# A minibinder against the damage-inducible protein DinB

Target, DinB from the Terrabacteria group: MTTHPLTESFGHHVWATCRLIDACLELTPGQLETTVPGTYGSILDTLRHLVGSDTYYLSSLTAGAVPRIDEGTMDLAALRAAMVQDERRWADVRDRYPDPEAMVVRRRTNGSEVHAPAGTWLAQAIHHGTDHRSQVCTALTSLGIEPPGIDVWDYAWSTGRHFEVPAPA

Starting binder, 79 residues: GYERVFNPGMSPEEIVRAFERLFEEGSPPLEEFRALVKAAVRHISADDDSYIDPEAKRAARQLWDLLANYELRVRAAQQ

In silico complex, binder last:
């Protein structure tokens, strides 16, 4: 079992996205299509973008061994399943790149190359997820629905790493 | 249906301008405008480079903003 510095972050990333998707399962189709200015798209389209972007990052980091998905056709259950599947893939990628400065190269269709350190790709996945989850929570709030607790403290509490020691009697 | 607004030969920027004109006209019902925006974003995003290409990312962002503002205008007219 690796103890990579980003293990907690990616554990949270998967957990938080799944928890938010679970909250969204209760929405009507009309609610799923809710848009708020300044966010990526509807609740559904934002979640599709989040999950789809993860597989783009994973595909890049694995030189195509992780296949891309067609997120634009996926329902919430399929998106949730993809996130659960990605948990092992994120762990494998962290093991593949013990040096965050290792260069990841993607060849574009025009023949040019895009270069970025593995650490940059991993940071992008984490921040991208946080940004879009916040956008979905904003949309839920606009509907009068209280968003689920999905911050790192909620995650740590749910896994027993955050706990209270009672005061002495 | 998206052929009424854009064709595959248009750049992301040209697609955004077409949707800006449609937005100003204000004629399609919200449901139709939404479907057209989704088709345009899907088209722009068909290439994996769209996840890192600044022009494609900006265009998708602009199209979603047009949809959100179209919805707001429709809701305001209903009040």
């Amino acid at each position: 079992m690796t103890t990579h510095p980003l293990t907690e972050s990616f554990g949270h990333h998967v957990w938080a996205t799944c928890r938010l998707i679970d909250a969204c399962l209760e929405l009507t189709p009309g609610q799923l299509e809710t848009t708020v200015p300044g966010t990526y798209g509807s609740i559904l389209d934002t979640l599709r973008h989040l999950v789809g972007s993860d597989t783009y990052y994973l595909s890049s980091l694995t030189a195509g061994a992780v296949p891309r998905i067609d997120e634009g056709t996926m329902d919430l259950a399929a998106l949730r399943a993809a996130m659960v599947q990605d948990e092992r893939r994120w762990a494998d990628v962290r093991d593949r790149y013990p040096d965050p400065e290792a260069m990841v190269v993607r060849r574009r269709t025009n023949g040019s190359e895009v270069h970025a350190p593995a650490g940059t790709w991993l940071a992008q996945a984490i921040h991208h997820g946080t940004d879009h989850r916040s956008q979905v929570c904003t949309a839920l709030t606009s509907l009068g629905i209280e968003p689920p607790g999905i911050d790192v403290w909620d995650y740590a509490w749910s896994t027993g790493r955050h706990f209270e020691v009672p005061a002495p009697a | 249906g998206y052929e009424r607004v854009f064709n595959p030969g248009m750049s992301p920027e040209e697609i955004v301008r077409a949707f800006e004109r449609l937005f100003e006209e204000g004629s399609p019902p919200l449901e139709e405008f939404r479907a057209l925006v989704k088709a345009a974003v899907r088209h722009i995003s068909a290439d994996d480079d769209s996840y890192i290409d600044p022009e494609a990312k900006r265009a998708a962002r602009q199209l979603w903003d047009l949809l959100a503002n179209y919805e707001l205008r429709v809701r305001a007219a209903q009040q």

The site included a target loop from Thr34 to Gly41, the nearby acids Glu33 and Asp45, and a patch around Tyr56, Arg68 and Arg108. The binder's third helix lay along that loop, its second helix offered positive charges to the acids, and the loop between these helices met the patch.

All structures and binding effects here were computed, so they are plausible estimates rather than measurements. Each step made replacements in the template, the best binder up to that point, and was compared with it. Below, residues belong to the binder unless assigned to the target.

## The second and third helices

Step 1 put asparagine in place of Lys38 and leucine in place of Trp64, and came out behind in the prediction. Lys38 had formed salt bridges with target Glu33 and Asp45, while Trp64 had rested against target Tyr40, Gly41 and Asp45 and hydrogen-bonded to that tyrosine's backbone. The variant could not be placed reliably, and either loss may have been responsible.

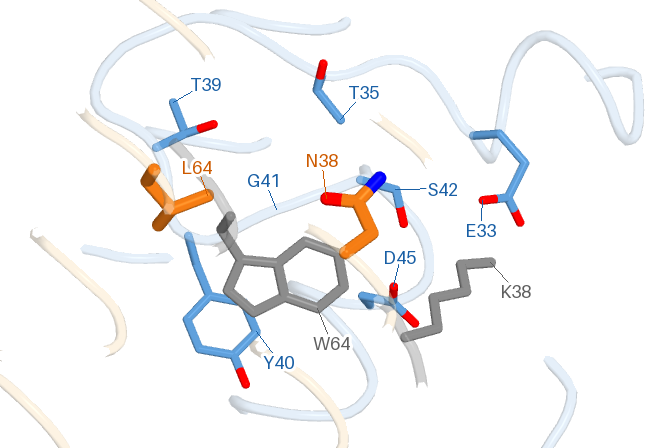
Asparagine in place of Lys38 and leucine in place of Trp64 near target Glu33, Tyr40 and Asp45, with old side chains gray, new ones orange and target residues blue. These views use one predicted model apiece and draw its polar contacts as dashes; the text counts only contacts that most of the models share.

Lysine in place of Leu67, in step 2, was predicted to impair binding. Leucine had leaned on target Thr35, whereas lysine hydrogen-bonded to it and to the backbone of target Glu33. The new bonds apparently did not offset the lost nonpolar contact and the salt bridges that Arg34 and Asp53 gave up.

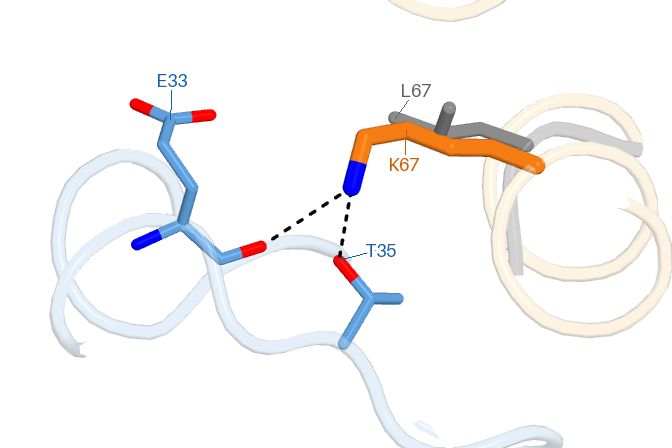
Lysine in place of Leu67, with target Glu33 and Thr35.

With methionine in place of Lys38 and threonine in place of Asp48, step 3 was expected to be a weaker binder. Methionine had no lasting partner among the target's acids. Asp48 had touched target Tyr56 and paired with target Arg68, but threonine only grazed target Arg108. Removing two complementary charges was the likely cost.

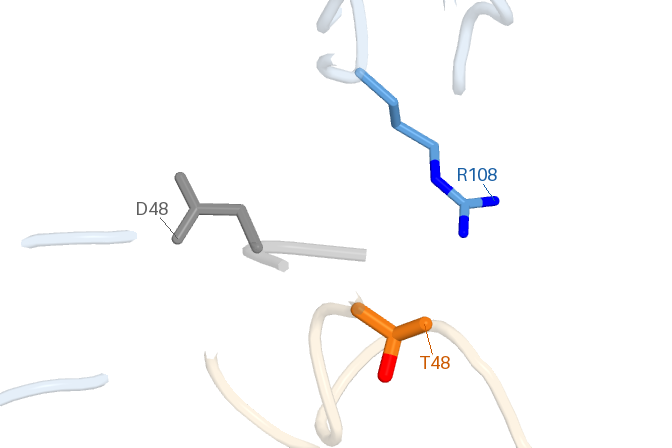
Threonine in place of Asp48 near target Arg108, with the old binder laid onto the new pose.

Step 4 tried leucine in place of Val41, and the modelled interaction got weaker. Valine had just reached target Tyr40. The larger leucine made no consistent contact, and Arg34 lost its salt bridge to target Glu33, perhaps through a small shift of the helix.

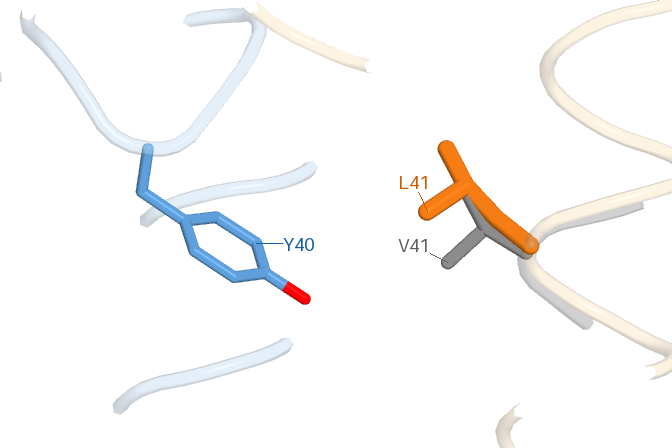
Leucine in place of Val41, with target Tyr40.

Glutamate in place of Arg61 left the prediction essentially unchanged in step 5, and was not kept. Arginine's hydrogen bond to the backbone of target Gly38 disappeared, as did the Arg34 salt bridge, so neither seemed essential here.

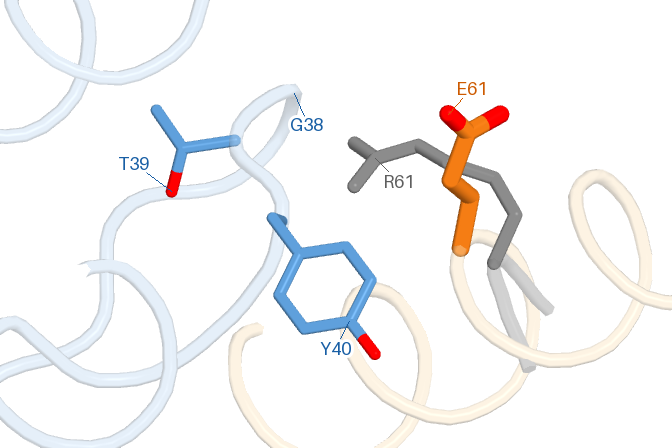
Glutamate in place of Arg61, with target Gly38, Thr39 and Tyr40.

Step 6 placed isoleucine in place of Ala60 and came out ahead in the prediction. Alanine had scarcely reached target Tyr40, whereas isoleucine settled against it. Covering the aromatic ring with a larger nonpolar group probably outweighed Tyr51's lost packing against target Arg68. This design became the template.

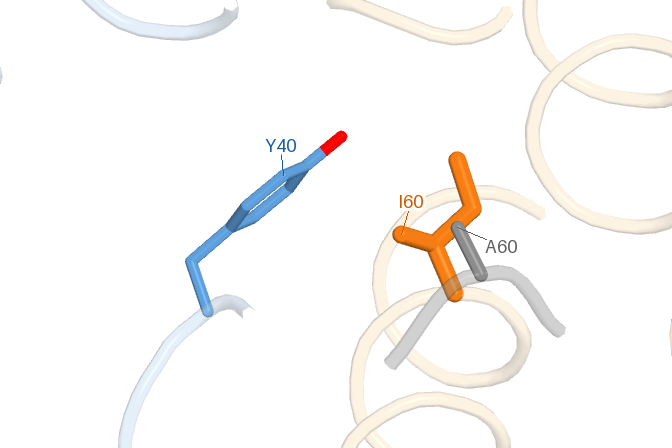
Isoleucine in place of Ala60, with target Tyr40.

## The binder's loops and third helix

Step 7 combined leucine in place of Ile52 with glutamine in place of Glu71, and predicted binding stayed about level. Leucine kept the contact with target Val114 and traded target Tyr56 for Trp121, one aromatic neighbour for another. Glutamine gave up the hydrogen bond to target Thr35. The replacements may have been harmless or may have cancelled out, and neither was retained.

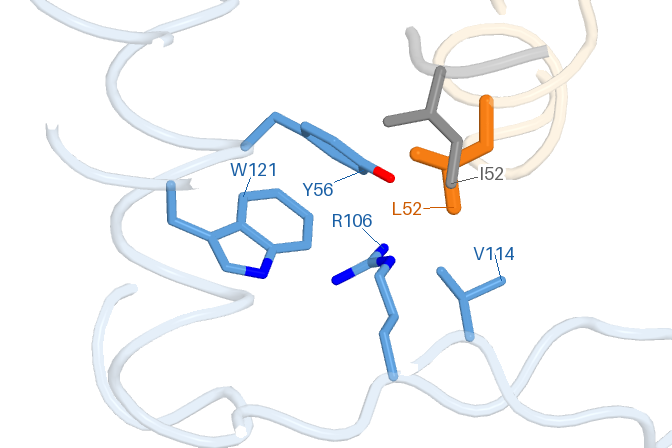
Leucine in place of Ile52, with target Tyr56, Val114 and Trp121.

Serine in place of Pro29 and glutamine in place of Ser50 were predicted to improve binding in step 8, and both entered the template. Neither position held on to the target before or after. Nearby, Asp47 gained a hydrogen bond and packing with target Thr109, and Tyr51 moved a hydrogen bond from target Arg68 to target Ser53. The benefit may have come indirectly, from a resettled loop.

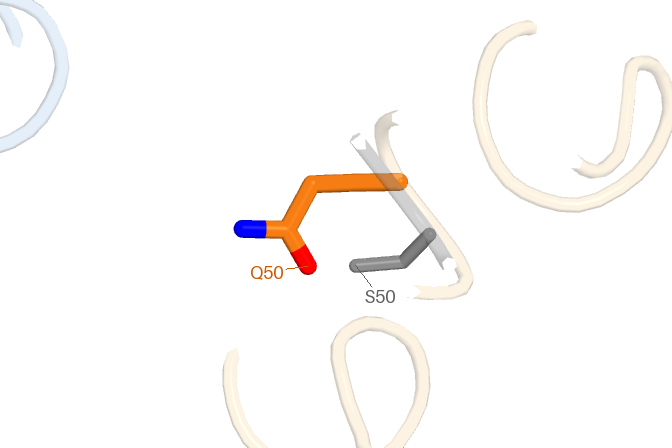
Glutamine in place of Ser50, with no target residue close enough to be drawn.

In step 9, threonine in place of Ser27 and tyrosine in place of Asn69 gave what was expected to be a stronger binder, and both were carried forward. Position 27 stayed out of the interface. Asparagine had only brushed target Pro37, but tyrosine lay against it. Aromatic rings pair well with proline, making tyrosine the likelier contributor, although it was not tested alone.

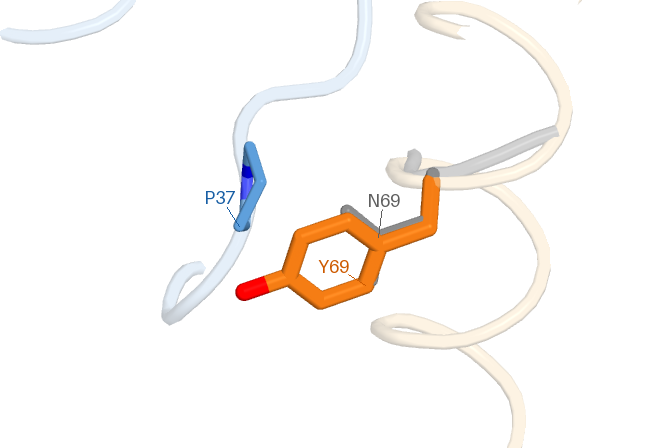
Tyrosine in place of Asn69, with target Pro37.

## Helix contacts from target Glu33 to Asp45

Step 10, with glycine in place of Arg34 and phenylalanine in place of Tyr69, fell far behind in the prediction. Arg34 had lain against target Glu33 and paired with its charge, and Tyr69 had covered target Pro37. No trustworthy arrangement emerged for the variant. Glycine removes the side chain and tends to destabilise helices, so it was a more obvious suspect than the loss of tyrosine's hydroxyl.

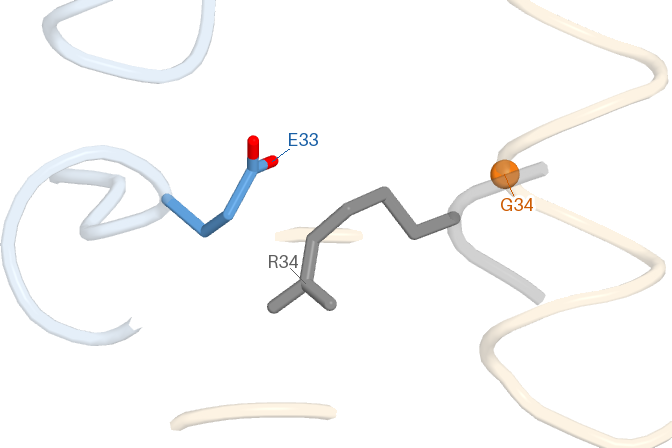
Glycine in place of Arg34, with target Glu33.

The replacements of step 11 were threonine in place of Trp64 and glutamine in place of Asp65, and the modelled interaction got much weaker. Threonine preserved the contacts with target Tyr40 but no longer reached target Gly41 or Asp45. Glutamine kept aspartate's bond to the backbone of target Gly38 and added contacts with target Pro37 and Thr39. These presumably could not compensate for losing the broad indole ring.

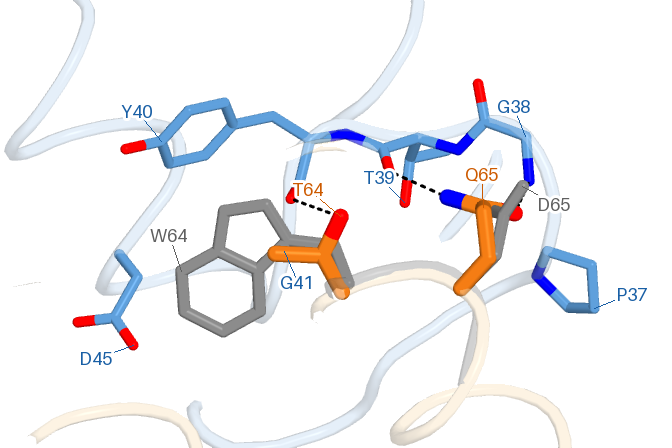
Threonine in place of Trp64 and glutamine in place of Asp65, with target Pro37 to Gly41 and Asp45.

Valine in place of Ile60 and tryptophan in place of Tyr69 were predicted to impair binding in step 12. The new residues still met target Tyr40 and Pro37, respectively, so their own contacts did not explain the result. Farther away, Asp47 lost its salt bridge and backbone hydrogen bond with target Arg108.

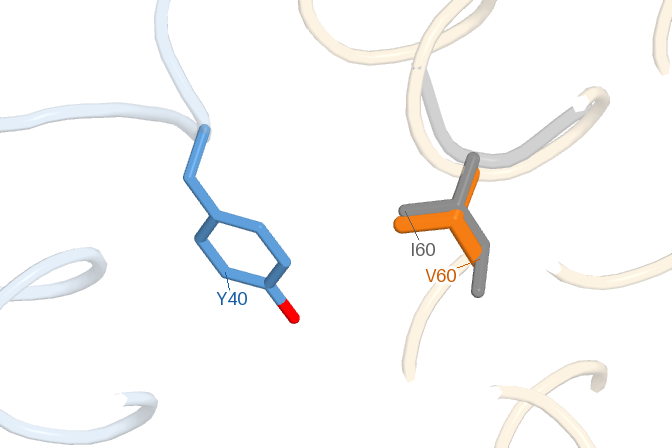
Valine in place of Ile60, with target Tyr40.

Step 13 introduced histidine in place of Lys38 and tyrosine in place of Leu67, and was expected to bind more weakly. Histidine, shorter and mostly uncharged, offered a hydrogen bond to target Asp45 where lysine had bridged both acids. Tyrosine still touched target Thr35, but Trp64 and Glu71 lost hydrogen bonds, suggesting that the third helix sat less well.

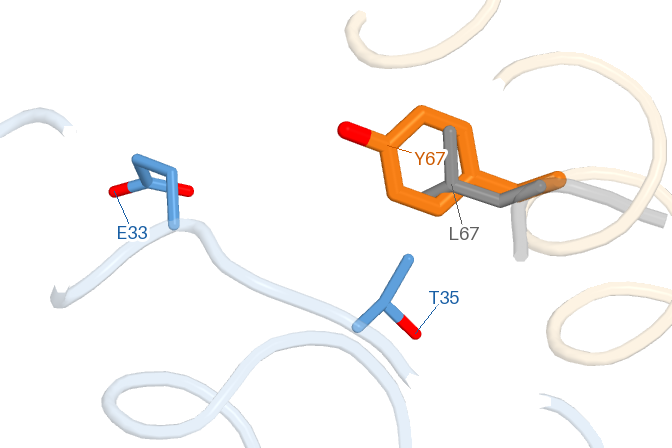
Tyrosine in place of Leu67, with target Glu33 and Thr35.

## Around target Thr35 and Arg108

Serine in place of Gln50, a reversion, and glutamate in place of Arg75 put step 14 behind in the prediction. Neither position engaged the target directly in either design. Several loop contacts returned to their state before step 8, and Asp47 let go of target Arg108. This fitted an indirect role for Gln50, though the replacement at 75 could also have mattered.

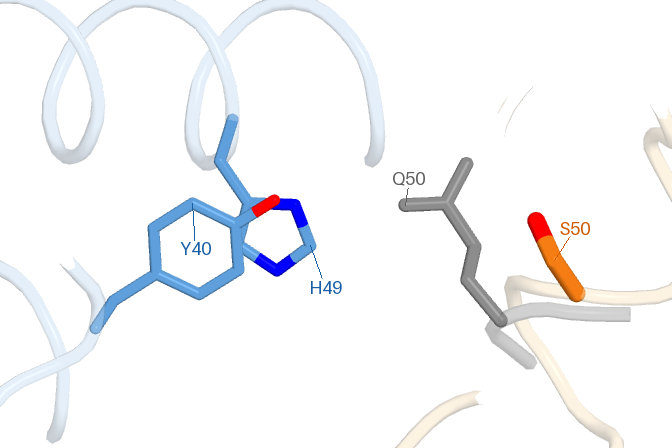
Serine in place of Gln50, with target Tyr40 and His49.

For step 15, glutamine in place of Tyr69 and aspartate in place of Glu71 weakened the modelled interaction. Glutamine only skimmed target Pro37, much as asparagine had. Aspartate seemed too short to keep glutamate's hydrogen bonds to target Thr35, and Leu67 also lost contact with that threonine.

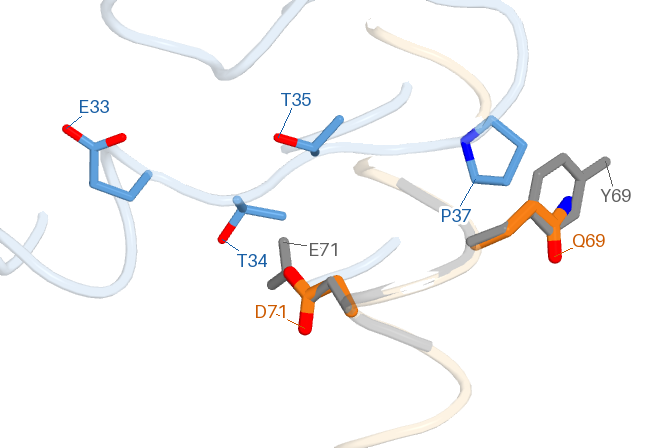
Glutamine in place of Tyr69 and aspartate in place of Glu71, with target Thr35 and Pro37.

Glutamine in place of Asp47 and histidine in place of Glu71, in step 16, were predicted to impair binding severely. Asp47 had bonded to target Arg108 and Thr109, whereas neutral glutamine retained only a faint touch on the threonine. Histidine lost hold of target Thr35. Since step 7 had tolerated losing Glu71, the missing charge at 47 may have mattered more.

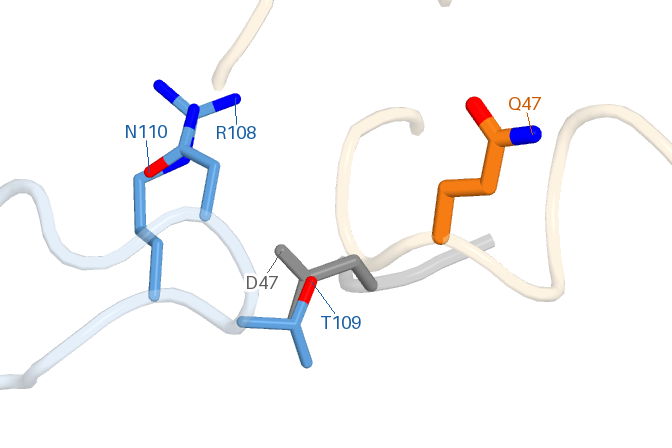
Glutamine in place of Asp47, with target Arg108, Thr109 and Asn110.

Step 17 used threonine in place of Ser11 and leucine in place of Ala56, and came out behind in the prediction. Both positions lacked stable target contacts before and after. Asp48 and Asp49 gained contacts while Asp47 lost its bonds to target Arg108, but what caused this shift was unclear.

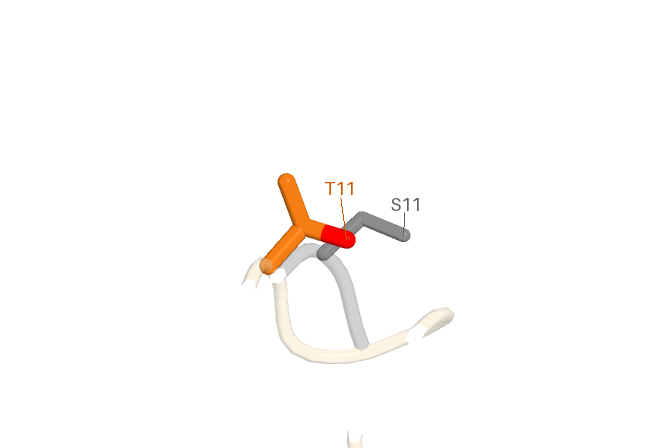
Threonine in place of Ser11, with no target residue close enough to be drawn.

## The resulting interface

The best design was the template from step 9, carrying Thr27, Ser29, Gln50, Ile60 and Tyr69. It came out far ahead of the starting binder in the prediction, with a confidently modelled interface.

Its sequence: GYERVFNPGMSPEEIVRAFERLFEEGTPSLEEFRALVKAAVRHISADDDQYIDPEAKRAIRQLWDLLAYYELRVRAAQQ

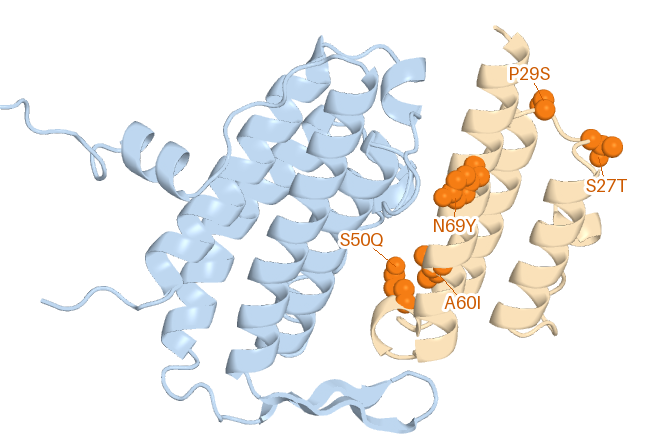
The whole final complex, with the target pale blue, the binder pale orange and side chains that differ from the start as orange spheres.

The predictions favored nonpolar and aromatic side chains along the target's loop: isoleucine at 60 and tryptophan at 64 against target Tyr40, leucine at 67 against target Thr35, and tyrosine at 69 joining Ala68 and Leu72 around target Pro37. Asp65 and Glu71 added hydrogen bonds, though the latter could be exchanged for glutamine in one pairing.

They also favored complementary charges on either side. Arg34 and Lys38 faced the target's acids, while Asp47, Asp48 and Asp49 faced target Arg68, Arg106 and Arg108. Beside them, Tyr51 and Ile52 covered target Tyr56 and Val114, and Gln50 possibly helped shape the loop.

The clearest single replacements to avoid were leucine at 41 and lysine at 67. Evidence from paired replacements also argued against shrinking Trp64, putting glycine at 34, or removing the charge at 38, 47 or 48.